# Reading a Mixed Surface: A Nanobody Against an Ester Cyclase

How does a small binding domain grip a surface that is greasy in one place and charged in the next? The target is an ester cyclase from a Chloroflexota bacterium, and the binder is a nanobody, which meets it mainly through three loops, CDR1, CDR2 and CDR3. All structures and all changes in binding described here are a computational model's predictions; nobody has observed them in an experiment.

Target sequence: MSIELNKTITRRYFEELWNKSNAALIPDLVAADVTGHVFEGGEQIVQGAELLKQRVGNLRQVYSNANFRVEDQIAEGDRVVVRWTLNATNTGDLMGRKATGKNIAVTGTNTFRIANGKIAEIWVNADDLAELKQLGVSTIQ

Starting nanobody: QVQLQESGGGLVQAGGSLRLSCAASGNIFFFYGTGWYRQAPGKEREFVAAIFRVGVTFYADSVKGRFTISRDNAKNTVYLQMNSLKPEDTAVYYCASDNGVYWGQGTQVTVSS

The two are predicted to dock like this:
């Protein structure tokens, strides 16, 4: 698989799957046994395309107009690194915290491993502190 | 399948303490974190406390200063330490993950006068 085709897959992951909440694309872009590594005060493993589907839906429960802008892509071999910015509006309640109506801008990176023309593994690093601060959360344990 | 299992409920006298645990099994996605809710007979389920990413906590006004939520990532477990318990705290306590996508079966807490 060429690095240009790999970059196309990872761009569609953000622009079509996430930005349009189009979970029907998951089988086309993502392996059924995909492994996600989410770093959020320590690593969590998200195993399987069904959990990815739930994550896509969860974003829209809390944020309207959520849009990932692909800022840059760097590829080598079977890996693609994407630098992105998420812009969204907090219109939904979050774990008992009332919606704030505030706009957020959060930056992050994903590293993707592509196998057999599909995303097989994902590593996500996002600026969770910036998100929480923009929502008015001030206490950190 | 993701399952949340609460434990640690029981009968306690007013002024006493209990510690609830919420253990996760399977591949749990903690995008927004884990929280506790409670439901007294004849009432709607209400928010109690949540722990978000990076350890940020939020509490309902009715429990602030008395309850403490914490998380042990190595054990995939969230705890609710409940101190200075009042009869009004009597309820079934539920843990929920990922903004209410996953719920446990609940654990009864009864606070006697």
């Amino acid at each position: 698989m060429s690095i240009e085709l790999n970059k196309t897959i990872t761009r569609r992951y953000f622009e079509e799957l996430w930005n349009k909440s189009n979970a029907a694309l998951i089988p086309d872009l993502v392996a059924a046994d995909v492994t996600g590594h989410v770093f959020e005060g320590g690593e969590q493993i998200v195993q399987g395309a069904e959990l990815l589907k739930q994550r896509v839906g969860n974003l829209r429960q809390v944020y309207s107009n959520a849009n990932f802008r692909v800022e840059d892509q760097i590829a080598e071999g079977d890996r693609v690194v994407v630098r992105w910015t998420l812009n969204a509006t907090n219109t939904g309640d979050l774990m008992g915290r009332k919606a704030t109506g505030k706009n957020i801008a959060v930056t992050g990176t994903n590293t993707f491993r592509i196998a057999n023309g599909k995303i097989a593994e994902i590593w996500v690093n996002a600026d969770d502190l910036a998100e929480l601060k923009q929502l008015g959360v001030s206490t950190i344990q | 399948q993701v399952q949340l299992q609460e434990s640690g409920g029981g009968l306690v006298q007013a002024g006493g303490s209990l510690r609830l645990s919420c253990a996760a099994s399977g591949n749990i996605f903690f995008f927004y974190g884990t929280g506790w809710y409670r439901q007294a007979p004849g009432k709607e389920r209400e928010f109690v406390a949540a722990i978000f990413r990076v350890g940020v906590t939020f509490y309902a006004d009715s429990v602030k200063g008395r309850f403490t939520i914490s998380r042990d990532n190595a054990k995939n477990t969230v705890y609710l330490q409940m101190n200075s318990l009042k009869p009004e705290d009597t309820a079934v306590y539920y843990c929920a993950s990922d903004n209410g996508v996953y719920w446990g079966q609940g654990t009864q807490v009864t606070v006697s006068s």

Residues are numbered sequentially along each chain as shown. The target's site offers apolar side chains such as Leu59, Leu94, Met95 and Leu132. Among them sit a positive charge, Arg55, two negative ones, Asp128 and Glu131, and polar groups such as Gln54 and Asn58. A binder must cover the greasy parts without leaving the charges unanswered. Each mutant below is compared with the parent, the best design so far.

## CDR3 facing Asn58

Q: Asp98 lies in the binder's CDR3. What happens in the Asp98Leu mutant, where an acid becomes a greasy side chain?

A: The mutant ranks far worse in the predictions, and the starting design remains the parent. In the parent, Asp98 hydrogen-bonds to the target's Asn58. The model cannot place Leu98 with any confidence. A likely reason is that leucine's side chain cannot form hydrogen bonds, so polar Asn58 loses its partner.

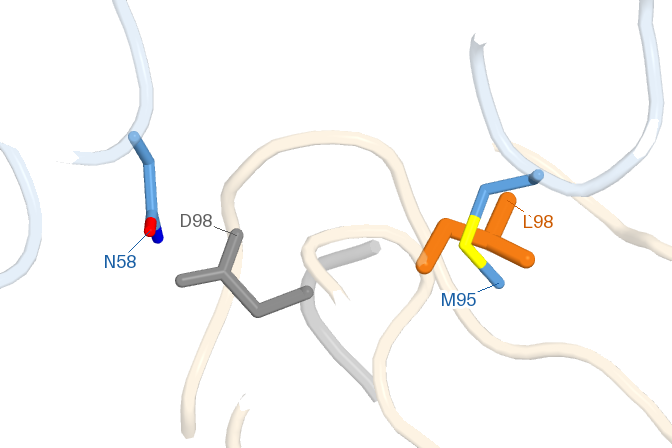
Asp98Leu, laid onto the earlier design's pose, with the old side chain gray, the new one orange and the target's Asn58 and Met95 blue. Dashes in these pictures mark polar contacts in a single prediction; the text counts only contacts that most of the models share.

## The CDR2 edge near Arg97

Q: Phe58 is at the end of the binder's CDR2. What does Phe58Tyr do, adding one hydroxyl to the ring?

A: It is predicted to be beneficial, and Tyr58 joins the parent. Both side chains pack against the target's Arg97, so the local contact hardly changes. Elsewhere, the binder's Asn27 gains a hydrogen bond to the backbone of target Gln47, while Arg53 loses a salt bridge with Glu131. These mixed shifts do not clearly explain the gain.

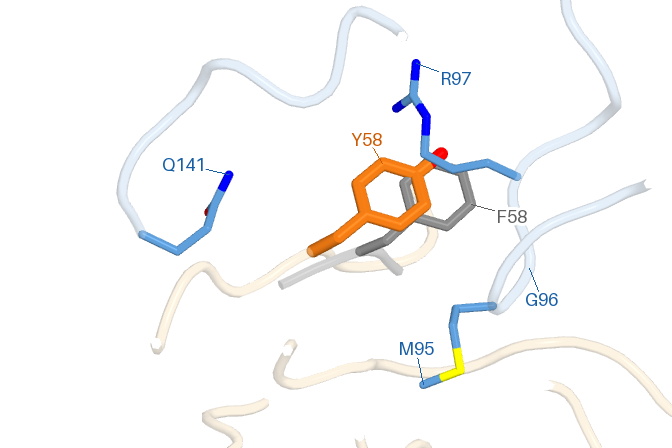
Phe58Tyr beside the target's Met95, Gly96, Arg97 and Gln141.

## CDR1 across the target's strands and helices

Q: Now two mutations together, Phe30Trp/Tyr59His. The first is in CDR1, the second at the end of CDR2. Does the pair help?

A: The pair is predicted to be neutral, so the parent is unchanged. Phe30 makes only marginal contact with the target's Arg55, whereas Trp30 packs on Val38 and Gln44. Tyr59 is barely in reach of Gln141, and His59 has no steady contact. Meanwhile, the binder's Asn27 loses its hydrogen bond to the Gln47 backbone. Gains and losses may offset each other, but the pair cannot be separated.

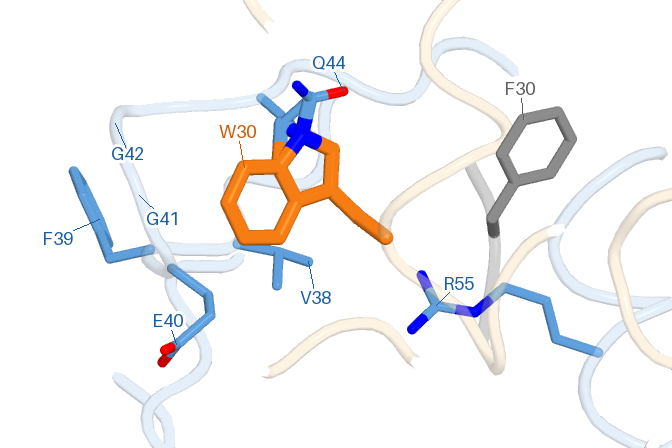
Phe30Trp with the target's Val38, Glu40, Gln44 and Arg55 among the residues drawn.

Q: Two CDR1 positions change at once in Ile28Leu/Phe31Arg. What follows from a subtle swap beside a drastic one?

A: This double mutant is predicted to bind worse, and the parent stays in place. Phe31 packs on the target's Arg55 and Leu59. Arg31 still touches Arg55 but loses Leu59, and it brings one positive charge close to another. That repulsion is a plausible cause. Ile28, lightly touching several target residues including Gln44 and Leu51, gives way to a leucine with no steady contact, so the blame cannot be assigned to one mutation.

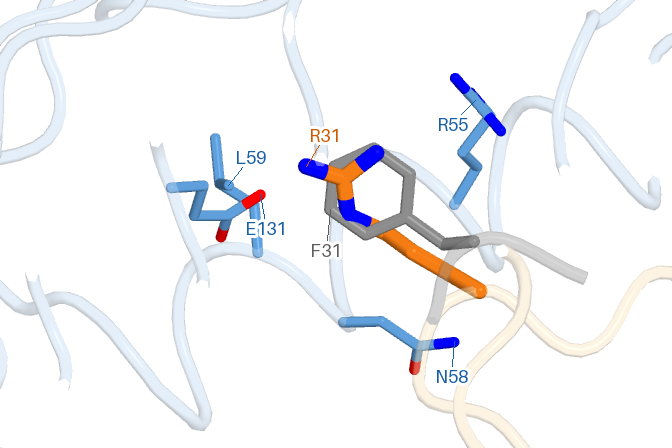
Phe31Arg near the target's Arg55, Asn58, Leu59 and Glu131.

Q: Tyr32 is also in CDR1. What does the larger aromatic ring of Tyr32Trp bring?

A: The mutant is a better predicted binder and becomes the new parent. Tyr32 packs on the target's Val62, Leu94 and Met95. Trp32 keeps the first two, gives up Met95, and adds Asn58, Leu59 and Tyr63, along with a hydrogen bond to Glu131. Its larger aromatic surface, with a polar group as well, probably suits this mixture of greasy and acidic neighbors.

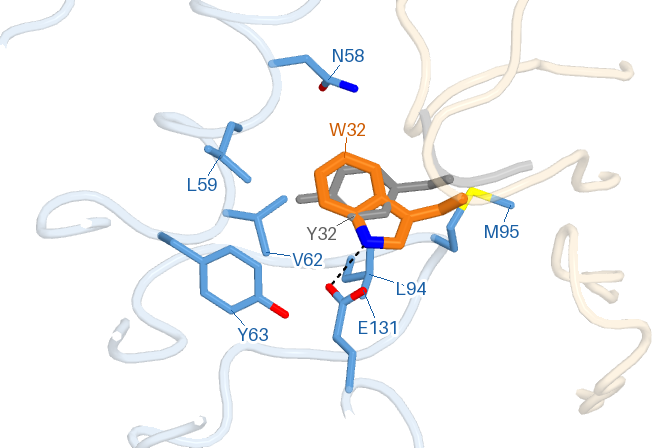
Tyr32Trp among the target's Asn58, Leu59, Val62, Tyr63, Leu94, Met95 and Glu131.

Q: Asn27 lies near the start of CDR1. How much is lost in Asn27Gly, which removes the side chain?

A: Almost nothing changes in the predicted ranking, and the parent is kept. Asn27 only grazes the target's Gln47 and Leu51 here, and Gly27 only grazes Ile45 and Gln47. With so little contact at stake, a neutral result is unsurprising.

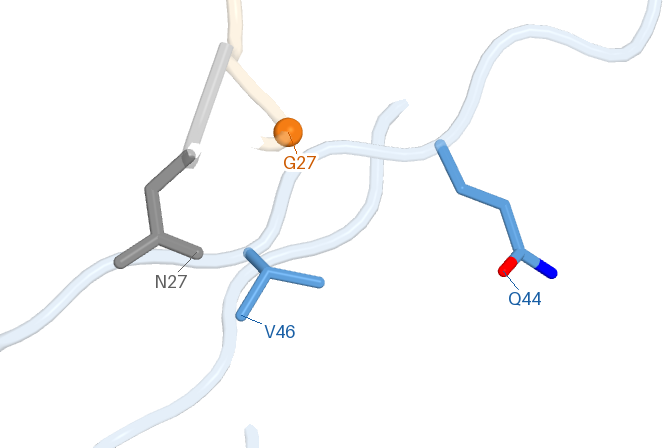
Asn27Gly, with the old binder laid onto the new pose, near the target's Gln44 and Val46.

## CDR1 and CDR3 around Gln44 and Gln54

Q: Phe30Gly/Tyr102Leu trims a ring from CDR1 and replaces another in CDR3. What is the combined effect?

A: The double mutant ranks better, so both mutations enter the parent. On paper, it gives up contacts. Phe30 packs on the target's Gln44, while Gly30 merely brushes Ile45 and Arg55. Tyr102 hydrogen-bonds to Gln54, while Leu102 lightly touches Leu51. Nearby, binder residues Val2 and Ile28 now pack on Gln47 and Gln44. That is a modest return, and the contacts do not explain the improvement or show which mutation matters.

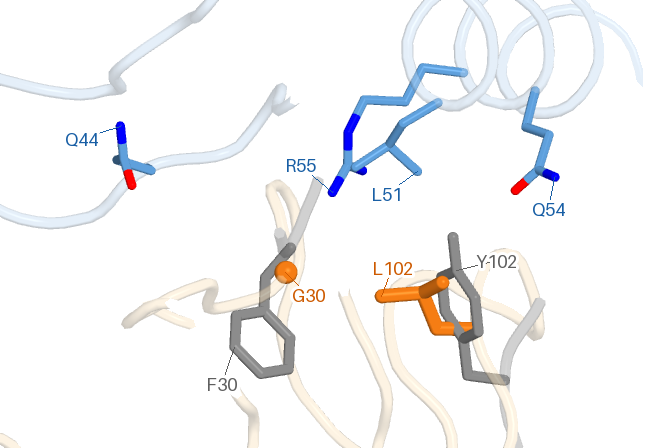
Phe30Gly/Tyr102Leu around the target's Gln44, Leu51, Gln54 and Arg55.

Q: Two CDR3 positions change in Asp98Gly/Leu102Glu: one acid leaves and another arrives. Is that an even trade?

A: No: the mutant is a poorer predicted binder, and the parent holds. In this parent, Asp98 forms a salt bridge with the target's Arg55, and its backbone hydrogen-bonds to Asn58. Gly98 only grazes Met95. Glu102 does hydrogen-bond to Gln54, but the whole pose shifts. Losing the charge that pairs with Arg55 may be the larger cost, though the pair leaves this unproven.

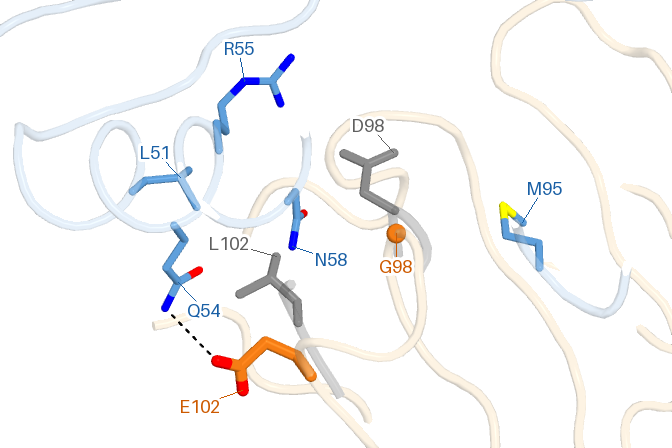
Asp98Gly/Leu102Glu with the target's Leu51, Gln54, Arg55, Asn58 and Met95.

Q: What if position 98 receives a large aromatic instead, as in Asp98Trp?

A: This mutation is predicted to be strongly deleterious, and the parent does not change. Trp98 packs on the target's Arg55, but the salt bridge and the backbone hydrogen bond to Asn58 are gone. The pose shifts, and Trp32 loses its hydrogen bond to Glu131. Packing probably cannot replace the negative charge opposite Arg55.

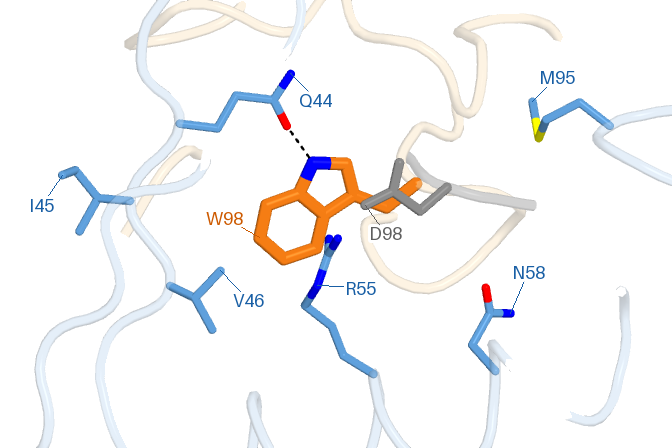
Asp98Trp with the target's Arg55, Asn58 and Met95 among the residues drawn.

## The center, close to Met95

Q: Ile51 is at the start of CDR2. What does Ile51Asp do, placing a charge there?

A: The mutant ranks far worse, leaving the parent as it was. Ile51 barely meets the target's Met95, and Asp51 has no steady contact, so lost packing there explains little. Arg53 even gains a salt bridge with Glu131. A charge in place of an apolar side chain is probably unwelcome at this position.

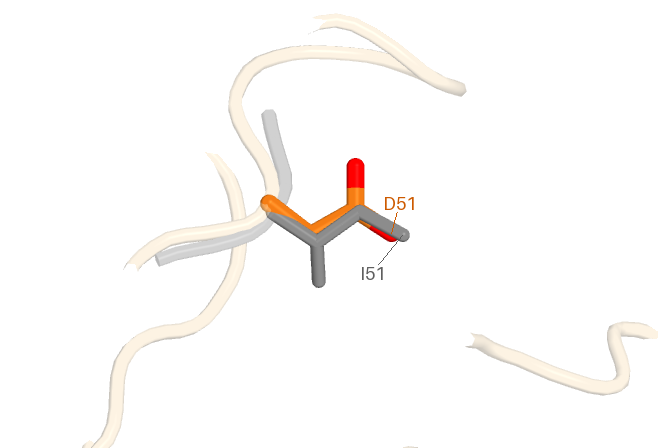
Ile51Asp, with no target residue close enough to be drawn.

Q: Gly33, in CDR1, has no side chain. What does Gly33Lys do by adding a long, charged one?

A: It is predicted to bind far worse, and the parent is retained. Gly33 sits at the margin of contact with the target's Met95, and the model finds no reliable placement for Lys33. Its bulk and charge may simply not fit where glycine did.

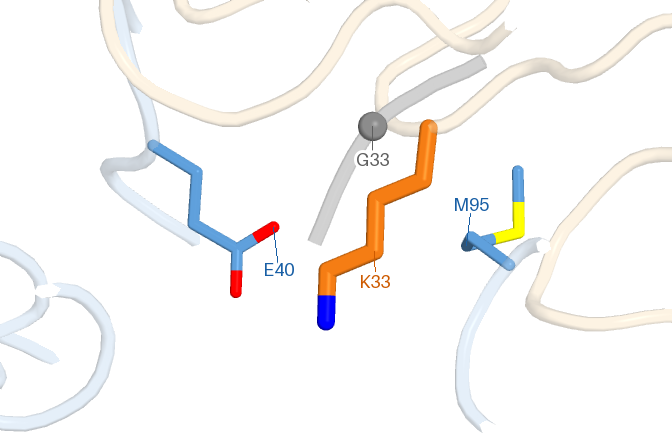
Gly33Lys near the target's Glu40 and Met95.

## CDR2 over the acidic helix

Q: Arg53 is a charged CDR2 residue. Does Arg53Trp, trading charge for a broad ring, pay off?

A: It ranks worse, so Arg53 stays in the parent. Arg53 packs on the target's Val38 and Glu43 and forms a salt bridge with Asp128. Trp53 packs on more residues, including Asp128, Leu129 and Leu132, but cannot form that salt bridge. Near so many acids, the lost positive charge is a reasonable explanation.

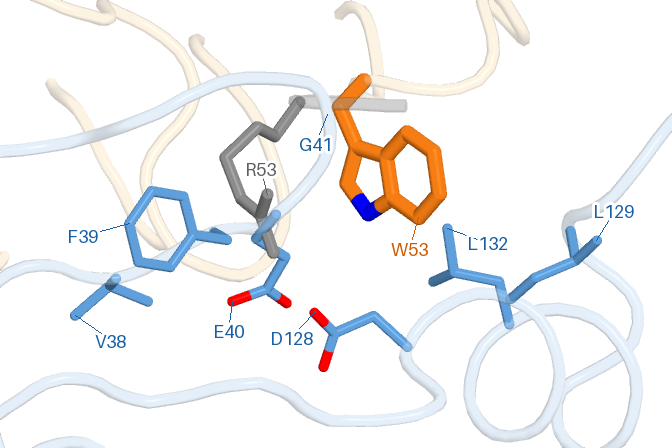
Arg53Trp among the target's Val38, Glu40, Asp128, Leu129 and Leu132.

Q: Next door is Phe52. What does Phe52Ile do, keeping the greasiness but shrinking the side chain?

A: The mutant is predicted to bind worse, and the parent persists. Phe52 packs on the target's Leu94, Met95 and Leu132, while Ile52 keeps only Leu94. The pose shifts too, and Trp32 loses its hydrogen bond to Glu131. The smaller side chain probably covers too little of this apolar patch.

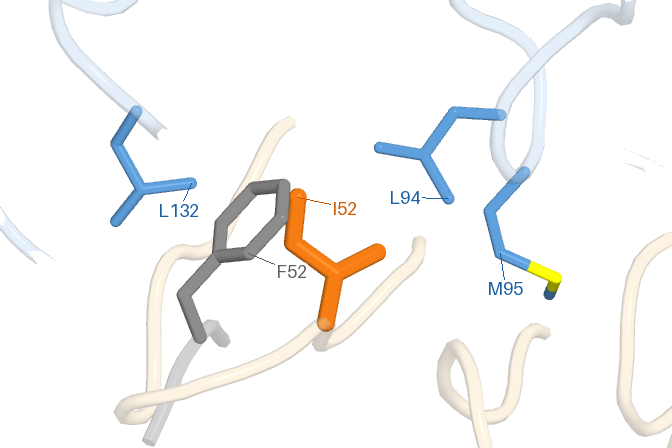
Phe52Ile against the target's Leu94, Met95 and Leu132.

Q: Ala50 is a small residue at the start of CDR2. What does Ala50Tyr gain from a large ring?

A: Nothing favorable: it is a poorer predicted binder, and Ala50 remains. Both alanine and tyrosine pack on the target's Met95, so the contacts do not explain the loss. Tyrosine's extra bulk is a possible cause.

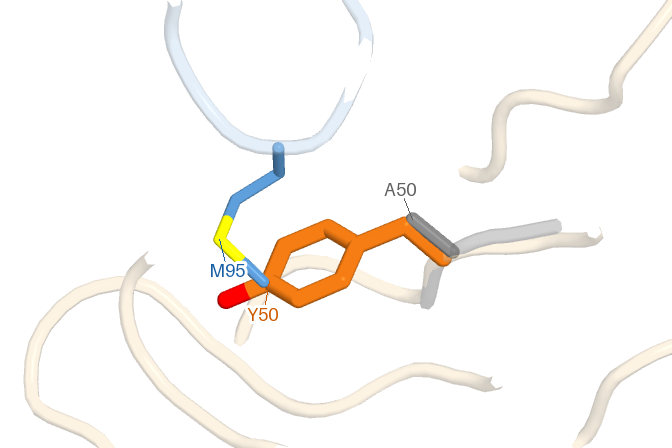
Ala50Tyr beside the target's Met95.

## CDR1 against Ile45

Q: Phe31 now has a single packing partner in the parent. Does the wider ring of Phe31Trp improve matters?

A: It is predicted to be neutral, so the parent keeps Phe31. Phe31 packs on the target's Ile45, and Trp31 adds Val38, Val124 and Ala126. The extra apolar contact brings no clear predicted advantage, and the contacts do not say why.

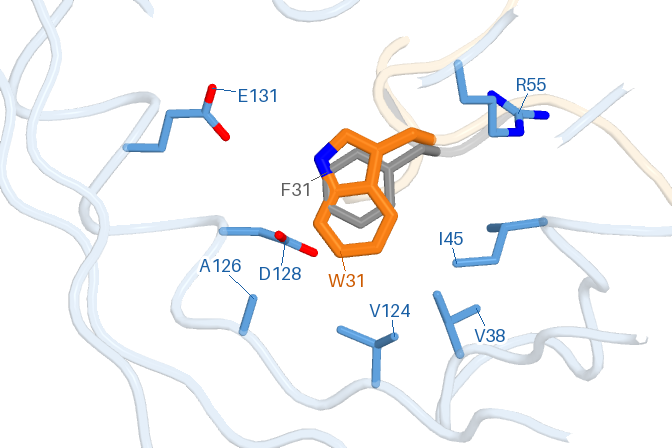
Phe31Trp with the target's Val38, Ile45, Val124 and Ala126 among the residues drawn.

## What this target wants from a binder

The best design is the parent carrying Phe58Tyr, Tyr32Trp and Phe30Gly/Tyr102Leu. It ranks far better than the start in the predictions, with moderate confidence in its modeled interface.

Final nanobody: QVQLQESGGGLVQAGGSLRLSCAASGNIFGFWGTGWYRQAPGKEREFVAAIFRVGVTYYADSVKGRFTISRDNAKNTVYLQMNSLKPEDTAVYYCASDNGVLWGQGTQVTVSS

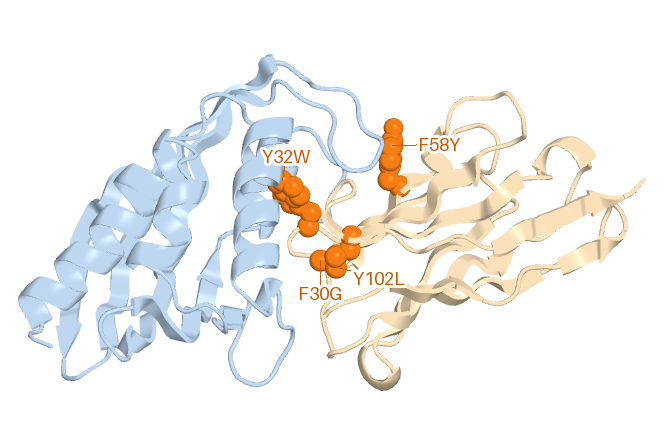
The whole final complex, target pale blue and binder pale orange, with the side chains that differ from the start as orange spheres.

The predictions favor matching each patch in kind. At position 98, they favor a negative charge facing the target's Arg55 and Asn58; leucine and tryptophan both fare far worse, and glycine fares worse in a pair. At position 53, they favor a positive charge near Asp128 over a broad ring. Position 32 favors tryptophan, which combines aromatic packing with a hydrogen bond to Glu131, and position 52 favors a full phenylalanine over Leu94, Met95 and Leu132.

Near Met95, the predictions favor restraint: small residues at 50 and 33, and an apolar one at 51. Position 31 accepts phenylalanine or tryptophan alike, while arginine near Arg55 looks unwise, though it was tried only alongside Ile28Leu. Tyrosine is preferred at 58, and 27 tolerates glycine. Glycine at 30 and leucine at 102 are favored only as a pair, so their separate merits stay open. Above all, more contacts do not guarantee a better predicted binder: avoid buying them with a charge that already has a partner.